# Designing a minibinder against ADP-ribose pyrophosphatase

The starting design was a 67-residue minibinder directed at an ADP-ribose pyrophosphatase from Pseudomonadota. All structures and binding outcomes described here were computed, and none was measured.

Target sequence: MAHFSMQFGRTEHGKIYKERPSVYGLCARNDEKIALVKVGDATRFHYDLPGGGVESGESDAEAVVREFDEETGLTVWPVRQLNRAGQFWINDGVPTNSLSVFFEVELTATEGSPIEPDHELVWVPVEEALKKVRHDAHSWAILSWLRERTINLRGRR

Starting binder sequence: DDDEELDKELAEIFLDRLFSNHDGVIRVSVYDLTTGERTLASSKADAAAILRAIASDDDSDFFIEVE

Modelled complex:
């Protein structure tokens, strides 16, 4: 069983939260923006890291590549695993604990067209992304990435 | 020293998000899942100190609950 370093979210008494193995990716550009997906419509939307549930027979790495293609049209390659976190939330009416693995990913190919009509790729400055993402687990992953990047830029390895 | 200042800044950013995004009683419970211990942070400063310690500890597991 995967060991999670952080667990976020609030539970309601009497509800059973289904485990959902999930993956998300952090794709940074050289202008210090990261890829998010704006999910919903003009009147009700939220921001997430690209990602979602791992499908049967799929590795975590395969899942994050698939999710980026489906949600953003970007072709990416996972370059390292960042961290893990759980998130309690209501997934389309279903109480869920998303057991998420976060990857740093690289953009590797020409942009495609996303096939999810209610998902819009946006490139967001890191500082704004920390505030905008719906889930605390996603914000924690972005924060962890920013910490390591800052330390590495200071010349520590 | 520089890493410690970075961790303070990052913890404050994360806590500002937590308190802004969660209504109700402002208490942060930190559960150490390895030991089963619970620490209740009743101020933003206490919660920040705990989050800074967590951020620098790669081997520990924690549950964060905002009440």
């Amino acid at each position: 069983m995967a060991h999670f370093s952080m667990q976020f979210g609030r539970t309601e008494h009497g509800k059973i939260y289904k485990e959902r193995p999930s993956v998300y990716g952090l794709c940074a550009r050289n202008d210090e923006k990261i890829a998010l997906v704006k999910v919903g419509d003009a009147t009700r939307f939220h921001y997430d890291l690209p990602g979602g549930g791992v499908e049967s027979g799929e590795s975590d790495a395969e899942a994050v590549v698939r999710e980026f293609d489906e949600e953003t049209g970007l072709t990416v390659w996972p370059v390292r695993q960042l961290n893990r976190a759980g998130q309690f939330w209501i997934n389309d009416g279903v109480p869920t604990n998303s057991l998420s693995v976060f990857f740093e990913v690289e953009l590797t190919a020409t942009e495609g067209s996303p096939i999810e009509p209610d998902h819009e790729l946006v490139w967001v400055p890191v500082e704004e992304a920390l505030k905008k993402v719906r889930h605390d687990a996603h914000s924690w992953a972005i924060l962890s990435w920013l910490r390591e990047r800052t330390i590495n830029l200071r010349g520590r390895r | 020293d520089d890493d410690e200042e970075l961790d303070k800044e990052l913890a404050e950013i994360f806590l500002d998000r937590l308190f802004s995004n969660h209504d109700g009683v402002i208490r942060v419970s930190v559960y150490d899942l390895t030991t089963g211990e619970r620490t209740l942070a009743s101020s933003k400063a206490d919660a920040a100190a705990i989050l800074r310690a967590i951020a620098s500890d790669d081997d520990s597991d924690f549950f964060i609950e905002v009440e």

The binder's first helix lay along a helical region of the target. Its Leu6, Leu10 and Phe14 met a surface that included the target's Trp140, Leu143 and Arg147, while its Asp3, Asp7 and Arg17 formed salt bridges with the target's Arg154, Arg147 and Asp136, respectively. Leu51 and Ile54, on the binder's second helix, also rested against Trp140. Alongside, the binder's third strand paired with the target's N-terminal segment through backbone hydrogen bonds.

Each candidate was built on the reference, meaning the best design up to that point, and compared with it. Substitutions always refer to binder positions.

## The first helix and the paired strand

F14S, in the first helix, greatly underperformed the starting design in silico. The phenylalanine had nestled among the target's Phe8, Ser139, Trp140 and Leu143, and with serine the model could not place the binder reliably. A small hydroxyl side chain probably left too much of this largely hydrophobic patch unfilled. The starting design remained the reference.

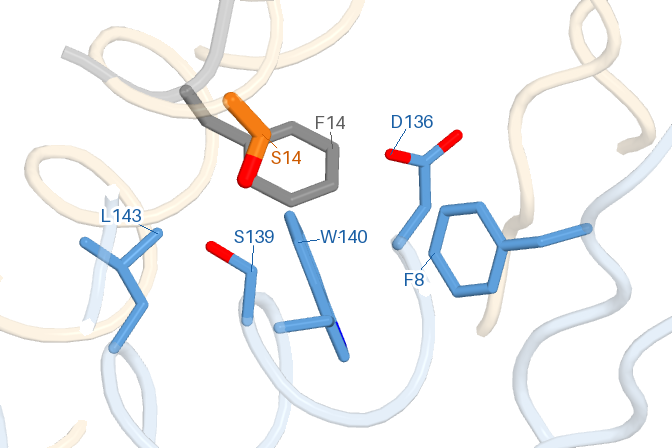
F14S overlaid on the earlier pose near the target's Phe8, Trp140 and Leu143, with the old side chain gray, the new one orange and target residues blue. Each close-up shows one of several predicted models, with close polar atoms joined by dashes; the discussion ignores those that don't recur across predictions.

F62V, in the third strand, was superior by the score and became the reference. Phe62 had lain against the target's Met6 and paired with the backbone of Ser5 and Gln7, whereas valine only grazed Ser5. The pose shifted, so that the binder's Ile64 gained backbone pairing with Ser5, and its Val66 paired with Gln7 and took over from Ile64 against Phe8. Removing the ring may have let the strand settle into a more favorable register.

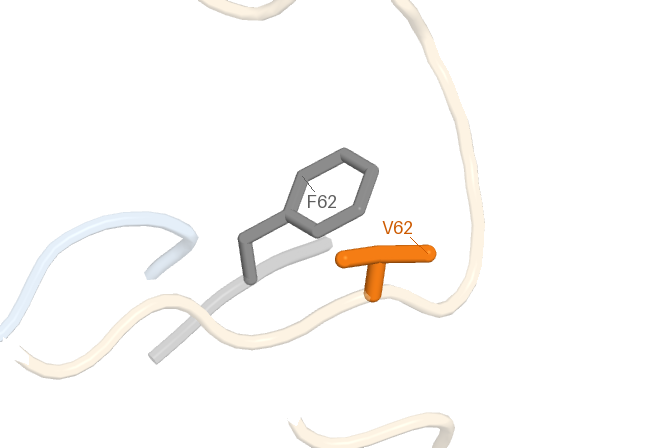
F62V with the old binder overlaid on the new pose, where no target residue is near enough to be drawn.

L6H/S60I made the binder less likely to bind, by the model, and was dropped. Leu6 had covered the target's Arg147, Thr150 and Ile151, but histidine instead hydrogen-bonded to Glu127. The binder moved, and its Leu10 left Leu143 and Arg147 for Glu127 and Leu130. Loop position 60 merely traded a glancing contact with the target's His3 for one with Phe4. A polar residue at position 6 could have drawn the helix away, although neither substitution was tested alone.

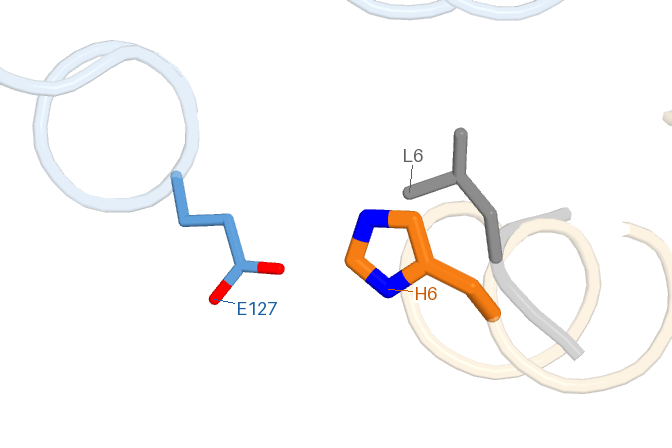
L6H beside the target's Glu127, with the old binder overlaid on the new pose.

## Loops and helix faces

V25K left the score essentially unchanged and was not kept. This loop valine had only brushed the target's Arg10, and lysine found no lasting partner, so there was apparently little to lose.

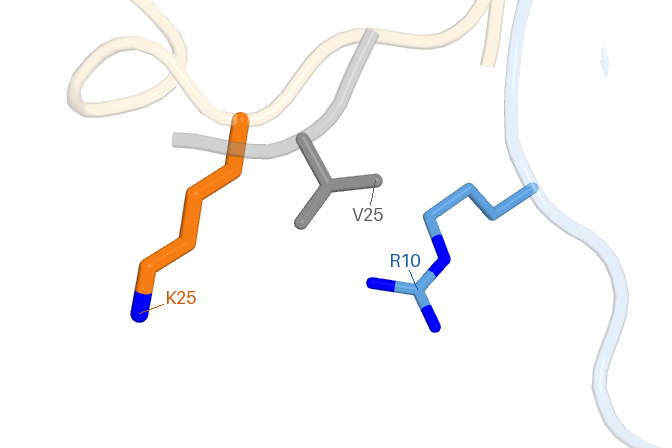
V25K near the target's Arg10.

L6M/R17H, both in the first helix, was far inferior by the score and was discarded. No dependable pose emerged. The reference had Leu6 against the target's Arg147, Thr150 and Ile151, while Arg17 formed a salt bridge with Asp136 and hydrogen bonds to the backbone of Leu130, Val133 and Arg134. Histidine is shorter and usually uncharged, so it would struggle to reproduce that network. This makes R17H the likelier cause, but a contribution from the methionine cannot be excluded.

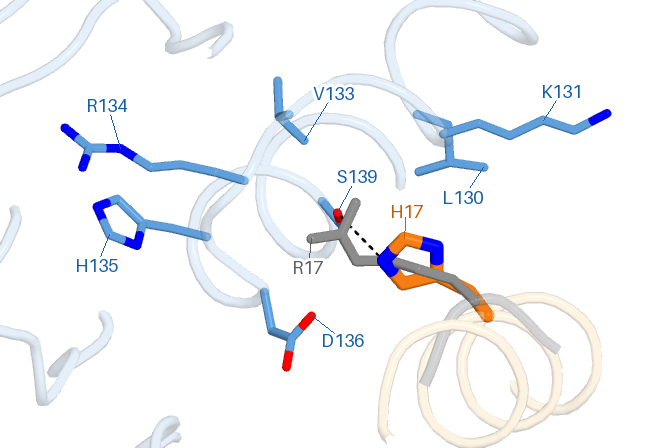
R17H beside the target's Leu130, Val133, Arg134 and Asp136.

With A55E, in the second helix, the binder was about as likely to bind as before, by the model. The backbone of Ala55 had hydrogen-bonded to the target's Arg147. Glutamate made no persistent contact despite the opposite charge nearby, and the reference kept alanine.

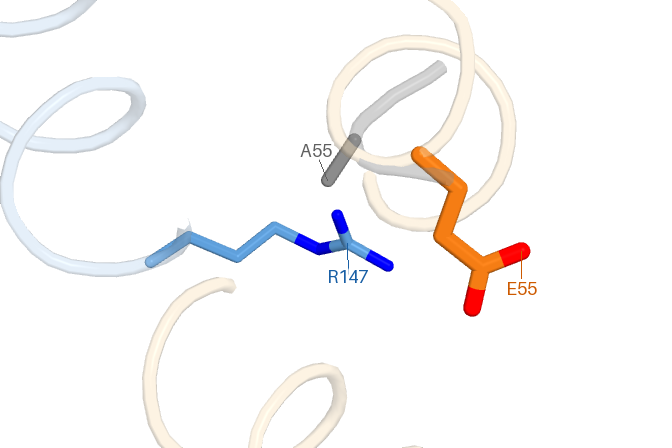
A55E near the target's Arg147.

D7N performed on a par with the reference in silico and was not adopted. The salt bridge from this first-helix position to the target's Arg147 became a hydrogen bond, suggesting that a neutral polar partner served about as well as a charged one.

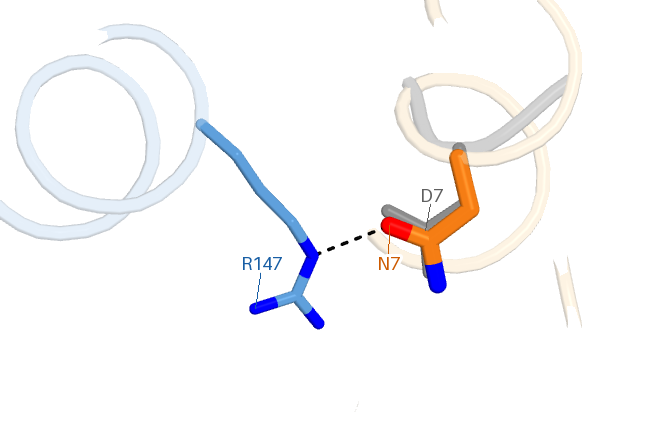
D7N beside the target's Arg147.

## Side chains around Trp140 and Met6

F14I/F63L underperformed in silico and was set aside. Isoleucine still reached the target's Trp140 and Leu143 but missed Phe8 and Ser139. In the strand, Leu63 kept Gln7 while giving up Phe4 and Ser5. The binder's Leu51 also lost Trp140, and its Ile54 lost Met6, despite new contacts from Ile13 and Val62. As with serine, a smaller residue at position 14 may have underfilled the patch, though the two substitutions were not separated.

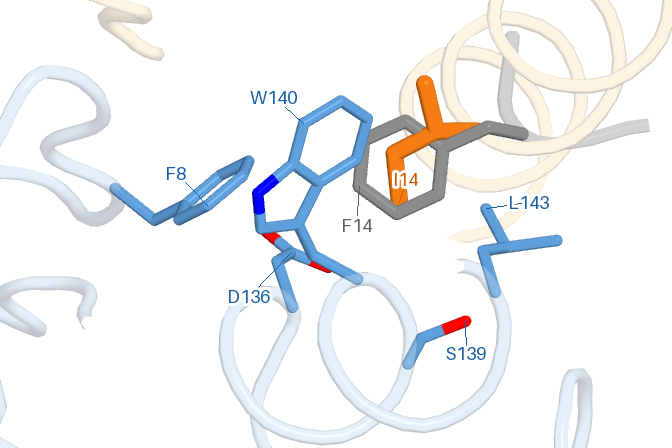
F14I among the target's Phe8, Ser139, Trp140 and Leu143.

A55L/I64V was far more likely to bind, by the model, and became the reference. Where Ala55 had offered a backbone hydrogen bond to the target's Arg147, leucine lay against Trp140, Leu143 and Arg147. Val64 preserved isoleucine's backbone pairing with Ser5 and Gln7 and its contact with Met6. Added nonpolar burial at position 55 is a plausible explanation, and would fit the lack of benefit from glutamate there. Without either substitution alone, however, the gain belongs to the pair.

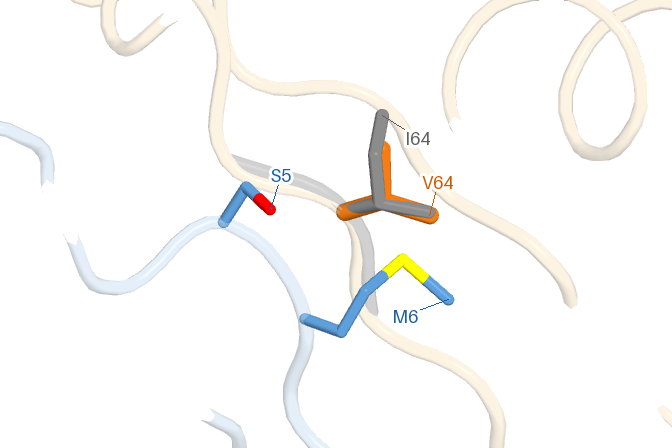
I64V beside the target's Ser5 and Met6.

## Along the first helix and the rim

L6F/E67I was neither superior nor inferior by the score, and the reference stood. Phenylalanine retained leucine's contacts with the target's Arg147 and Thr150 and exchanged Ile151 for Arg154. At the end of the third strand, Ile67 leaned on Arg10, which glutamate had only skimmed. Both sites seemed to accommodate these hydrophobic side chains, with no net benefit.

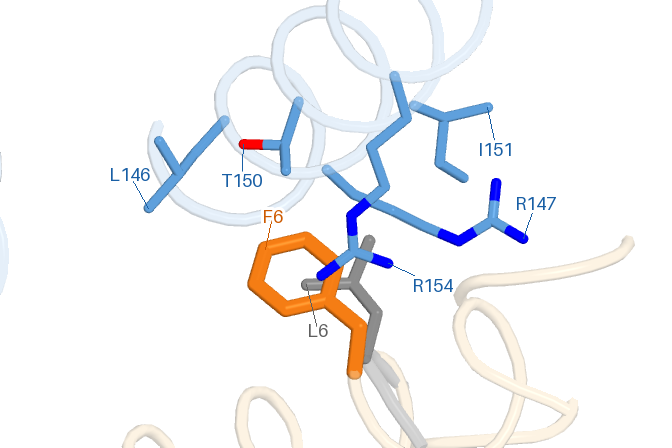
L6F among the target's Arg147, Thr150, Ile151 and Arg154.

L10R/D61E was inferior by the score and was not retained. Leu10 had rested on the target's Leu143 and Arg147. Arginine instead lay along Glu127, Leu130 and Leu146, forming a salt bridge with Glu127. The binder's Leu6 lost Arg147 and Thr150, while its Asp3 and Asp7 picked up Thr150. Loop position 61 had no stable contact with either side chain, so suspicion falls on the arginine disturbing the helix, though this pair could not establish that.

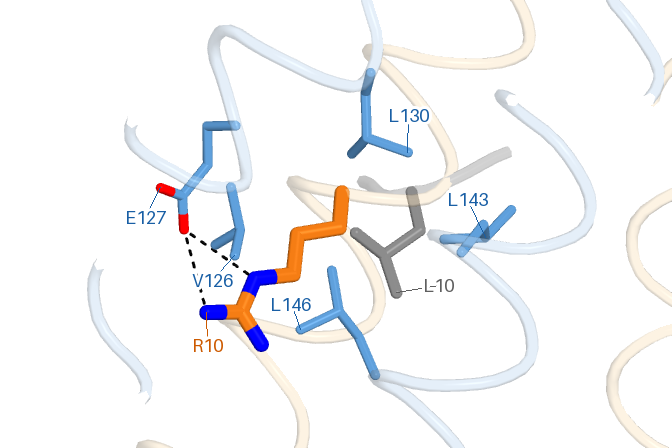
L10R near the target's Glu127, Leu130, Leu143 and Leu146, with the old binder overlaid on the new pose.

K8L/V25K roughly matched the reference in silico and was left behind. Position 8, in the first helix, did not engage the target as lysine or leucine. Val25 now had a backbone hydrogen bond to the target's Arg10, which disappeared with lysine at no evident cost.

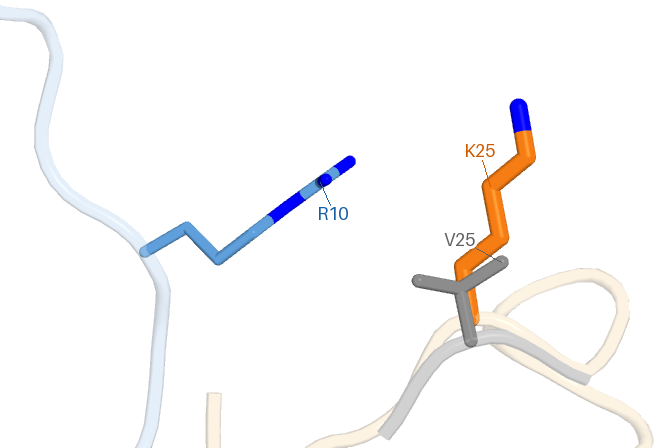
V25K and the neighboring target residue Arg10.

For D2E, the model judged binding about equally likely, and aspartate stayed. At the tip of the first helix, a faint contact with the target's Arg154 became a hydrogen bond from the binder's backbone. Such an exposed bond competes with water and may be worth little.

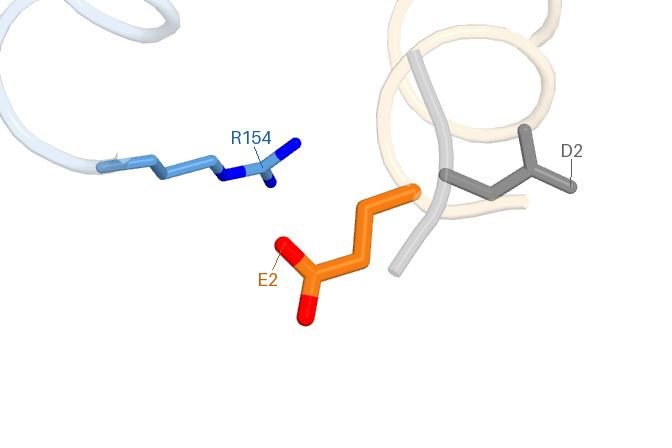
D2E beside the target's Arg154.

## The target's N-terminal segment

V64P underperformed the reference in silico and was rejected. Proline still touched the target's Met6, but valine's backbone pairing with Ser5 and Gln7 was gone. Proline has no amide hydrogen to donate and restricts the backbone, which probably made it a poor fit where isoleucine and valine had both supported pairing.

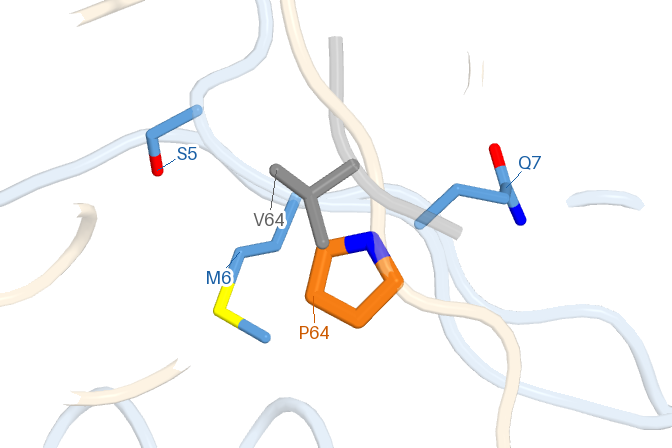
V64P against the target's Ser5, Met6 and Gln7.

L33R/F63R outperformed the reference in silico and replaced it. Loop residue Leu33 had touched the target's Ala2, whereas arginine lay against His3 and hydrogen-bonded to the backbone of Phe4. Arg63 kept only Gln7 from phenylalanine's contacts with Phe4, Ser5 and Gln7. Long polar side chains may suit this edge, where they can reach the target's backbone and remain partly solvated. The share of each arginine in the gain was not resolved.

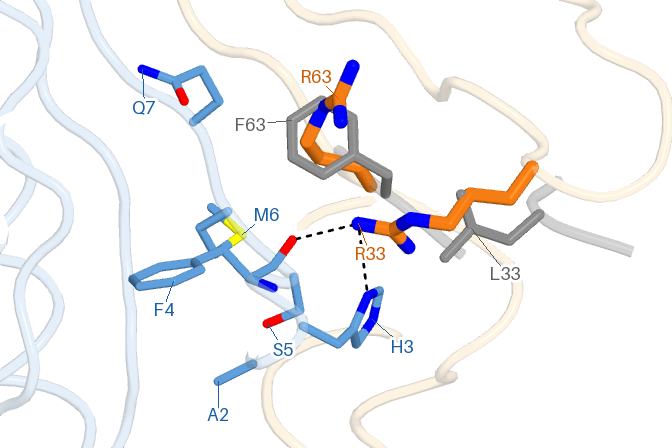
L33R/F63R along the target's segment from Ala2 to Gln7.

## The two helices and their surroundings

E9Y/S20D made no appreciable difference to the score and was not carried forward. Neither original residue, both in the first helix, had a regular contact with the target. Tyr9 only just reached the target's Glu127 and Asp20 stayed unengaged, consistent with both lying outside the main interface.

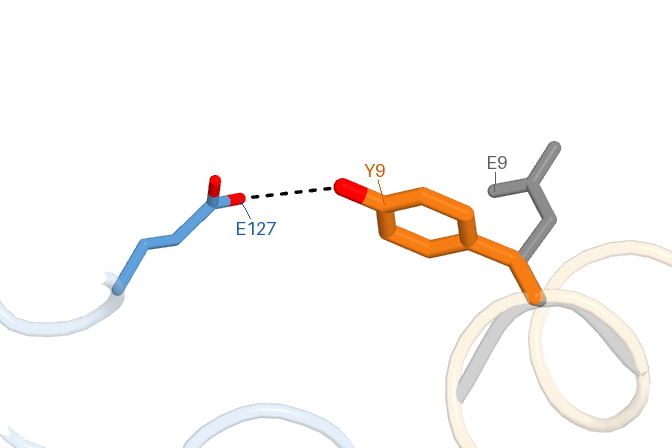
E9Y near the target's Glu127.

L10K was much less likely to bind, by the model, so leucine stayed. Lysine kept the target's Leu146 but abandoned Leu143 and Arg147 for Leu130 and a salt bridge with Glu127. The binder's Ile13 gained contacts around Glu127, while its Leu6 lost Arg147, Asp2 lost its hydrogen bond to Arg154, and Arg17 no longer packed against Asp136. This single substitution echoed the arginine candidate, suggesting that a salt bridge could not repay the loss of hydrophobic seating at position 10.

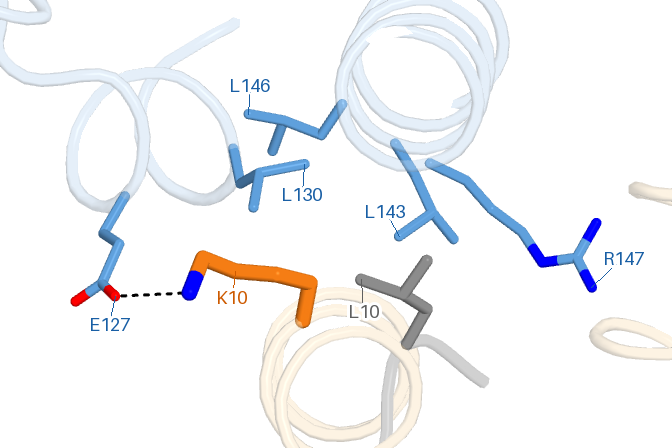
L10K among the target's Glu127, Leu130, Leu143, Leu146 and Arg147.

L51Y, in the second helix, was far inferior by the score and was not kept. Tyrosine preserved leucine's contact with the target's Trp140 and added Met6, and the binder's Arg63 gained a hydrogen bond to Gln7. These contacts do not account for the drop. Crowding or a poorly solvated hydroxyl is possible, but neither was demonstrated.

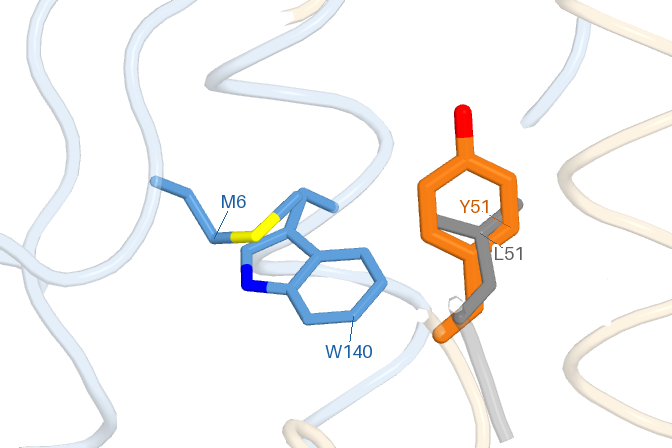
L51Y beside the target's Met6 and Trp140.

## The resulting design and what the predictions favor

The best design was the L33R/F63R candidate, which also carried F62V and A55L/I64V. It greatly outperformed the starting design in silico, and its interface was predicted with confidence.

Final binder sequence: DDDEELDKELAEIFLDRLFSNHDGVIRVSVYDRTTGERTLASSKADAAAILRAILSDDDSDVRVEVE

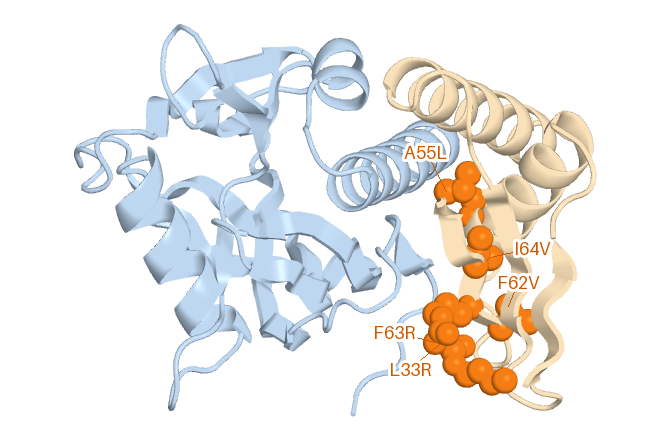
The whole final complex, with the target pale blue, the binder pale orange and side chains that differ from the start as orange spheres.

The predictions favor hydrophobic coverage of the target's Trp140, Leu143 and the nonpolar stem of Arg147. On the binder, that means a large aromatic at position 14, which also reaches the target's Phe8, and leucines at 10, 51 and 55. Position 6 appears to accept leucine or phenylalanine. Arg17 is worth preserving for its bonds to the target's Asp136 and nearby backbone, although it was never changed alone.

They also favor a strand paired with the target from Ser5 to Gly9, with valine at binder position 62 and backbone hydrogen bonds from 64 and 66. Arginines at 33 and 63 were favored together at this edge. The changes tried at binder positions 2, 7, 8, 9, 20, 25 and 67 had little effect.

The substitutions to avoid, on these predictions, are a small polar residue at 14, a positive charge at 10, proline at 64 and tyrosine at 51. New polar bonds to the target's Glu127 also deserve caution, since each came with lost contacts along the first helix and a poorer predicted outcome.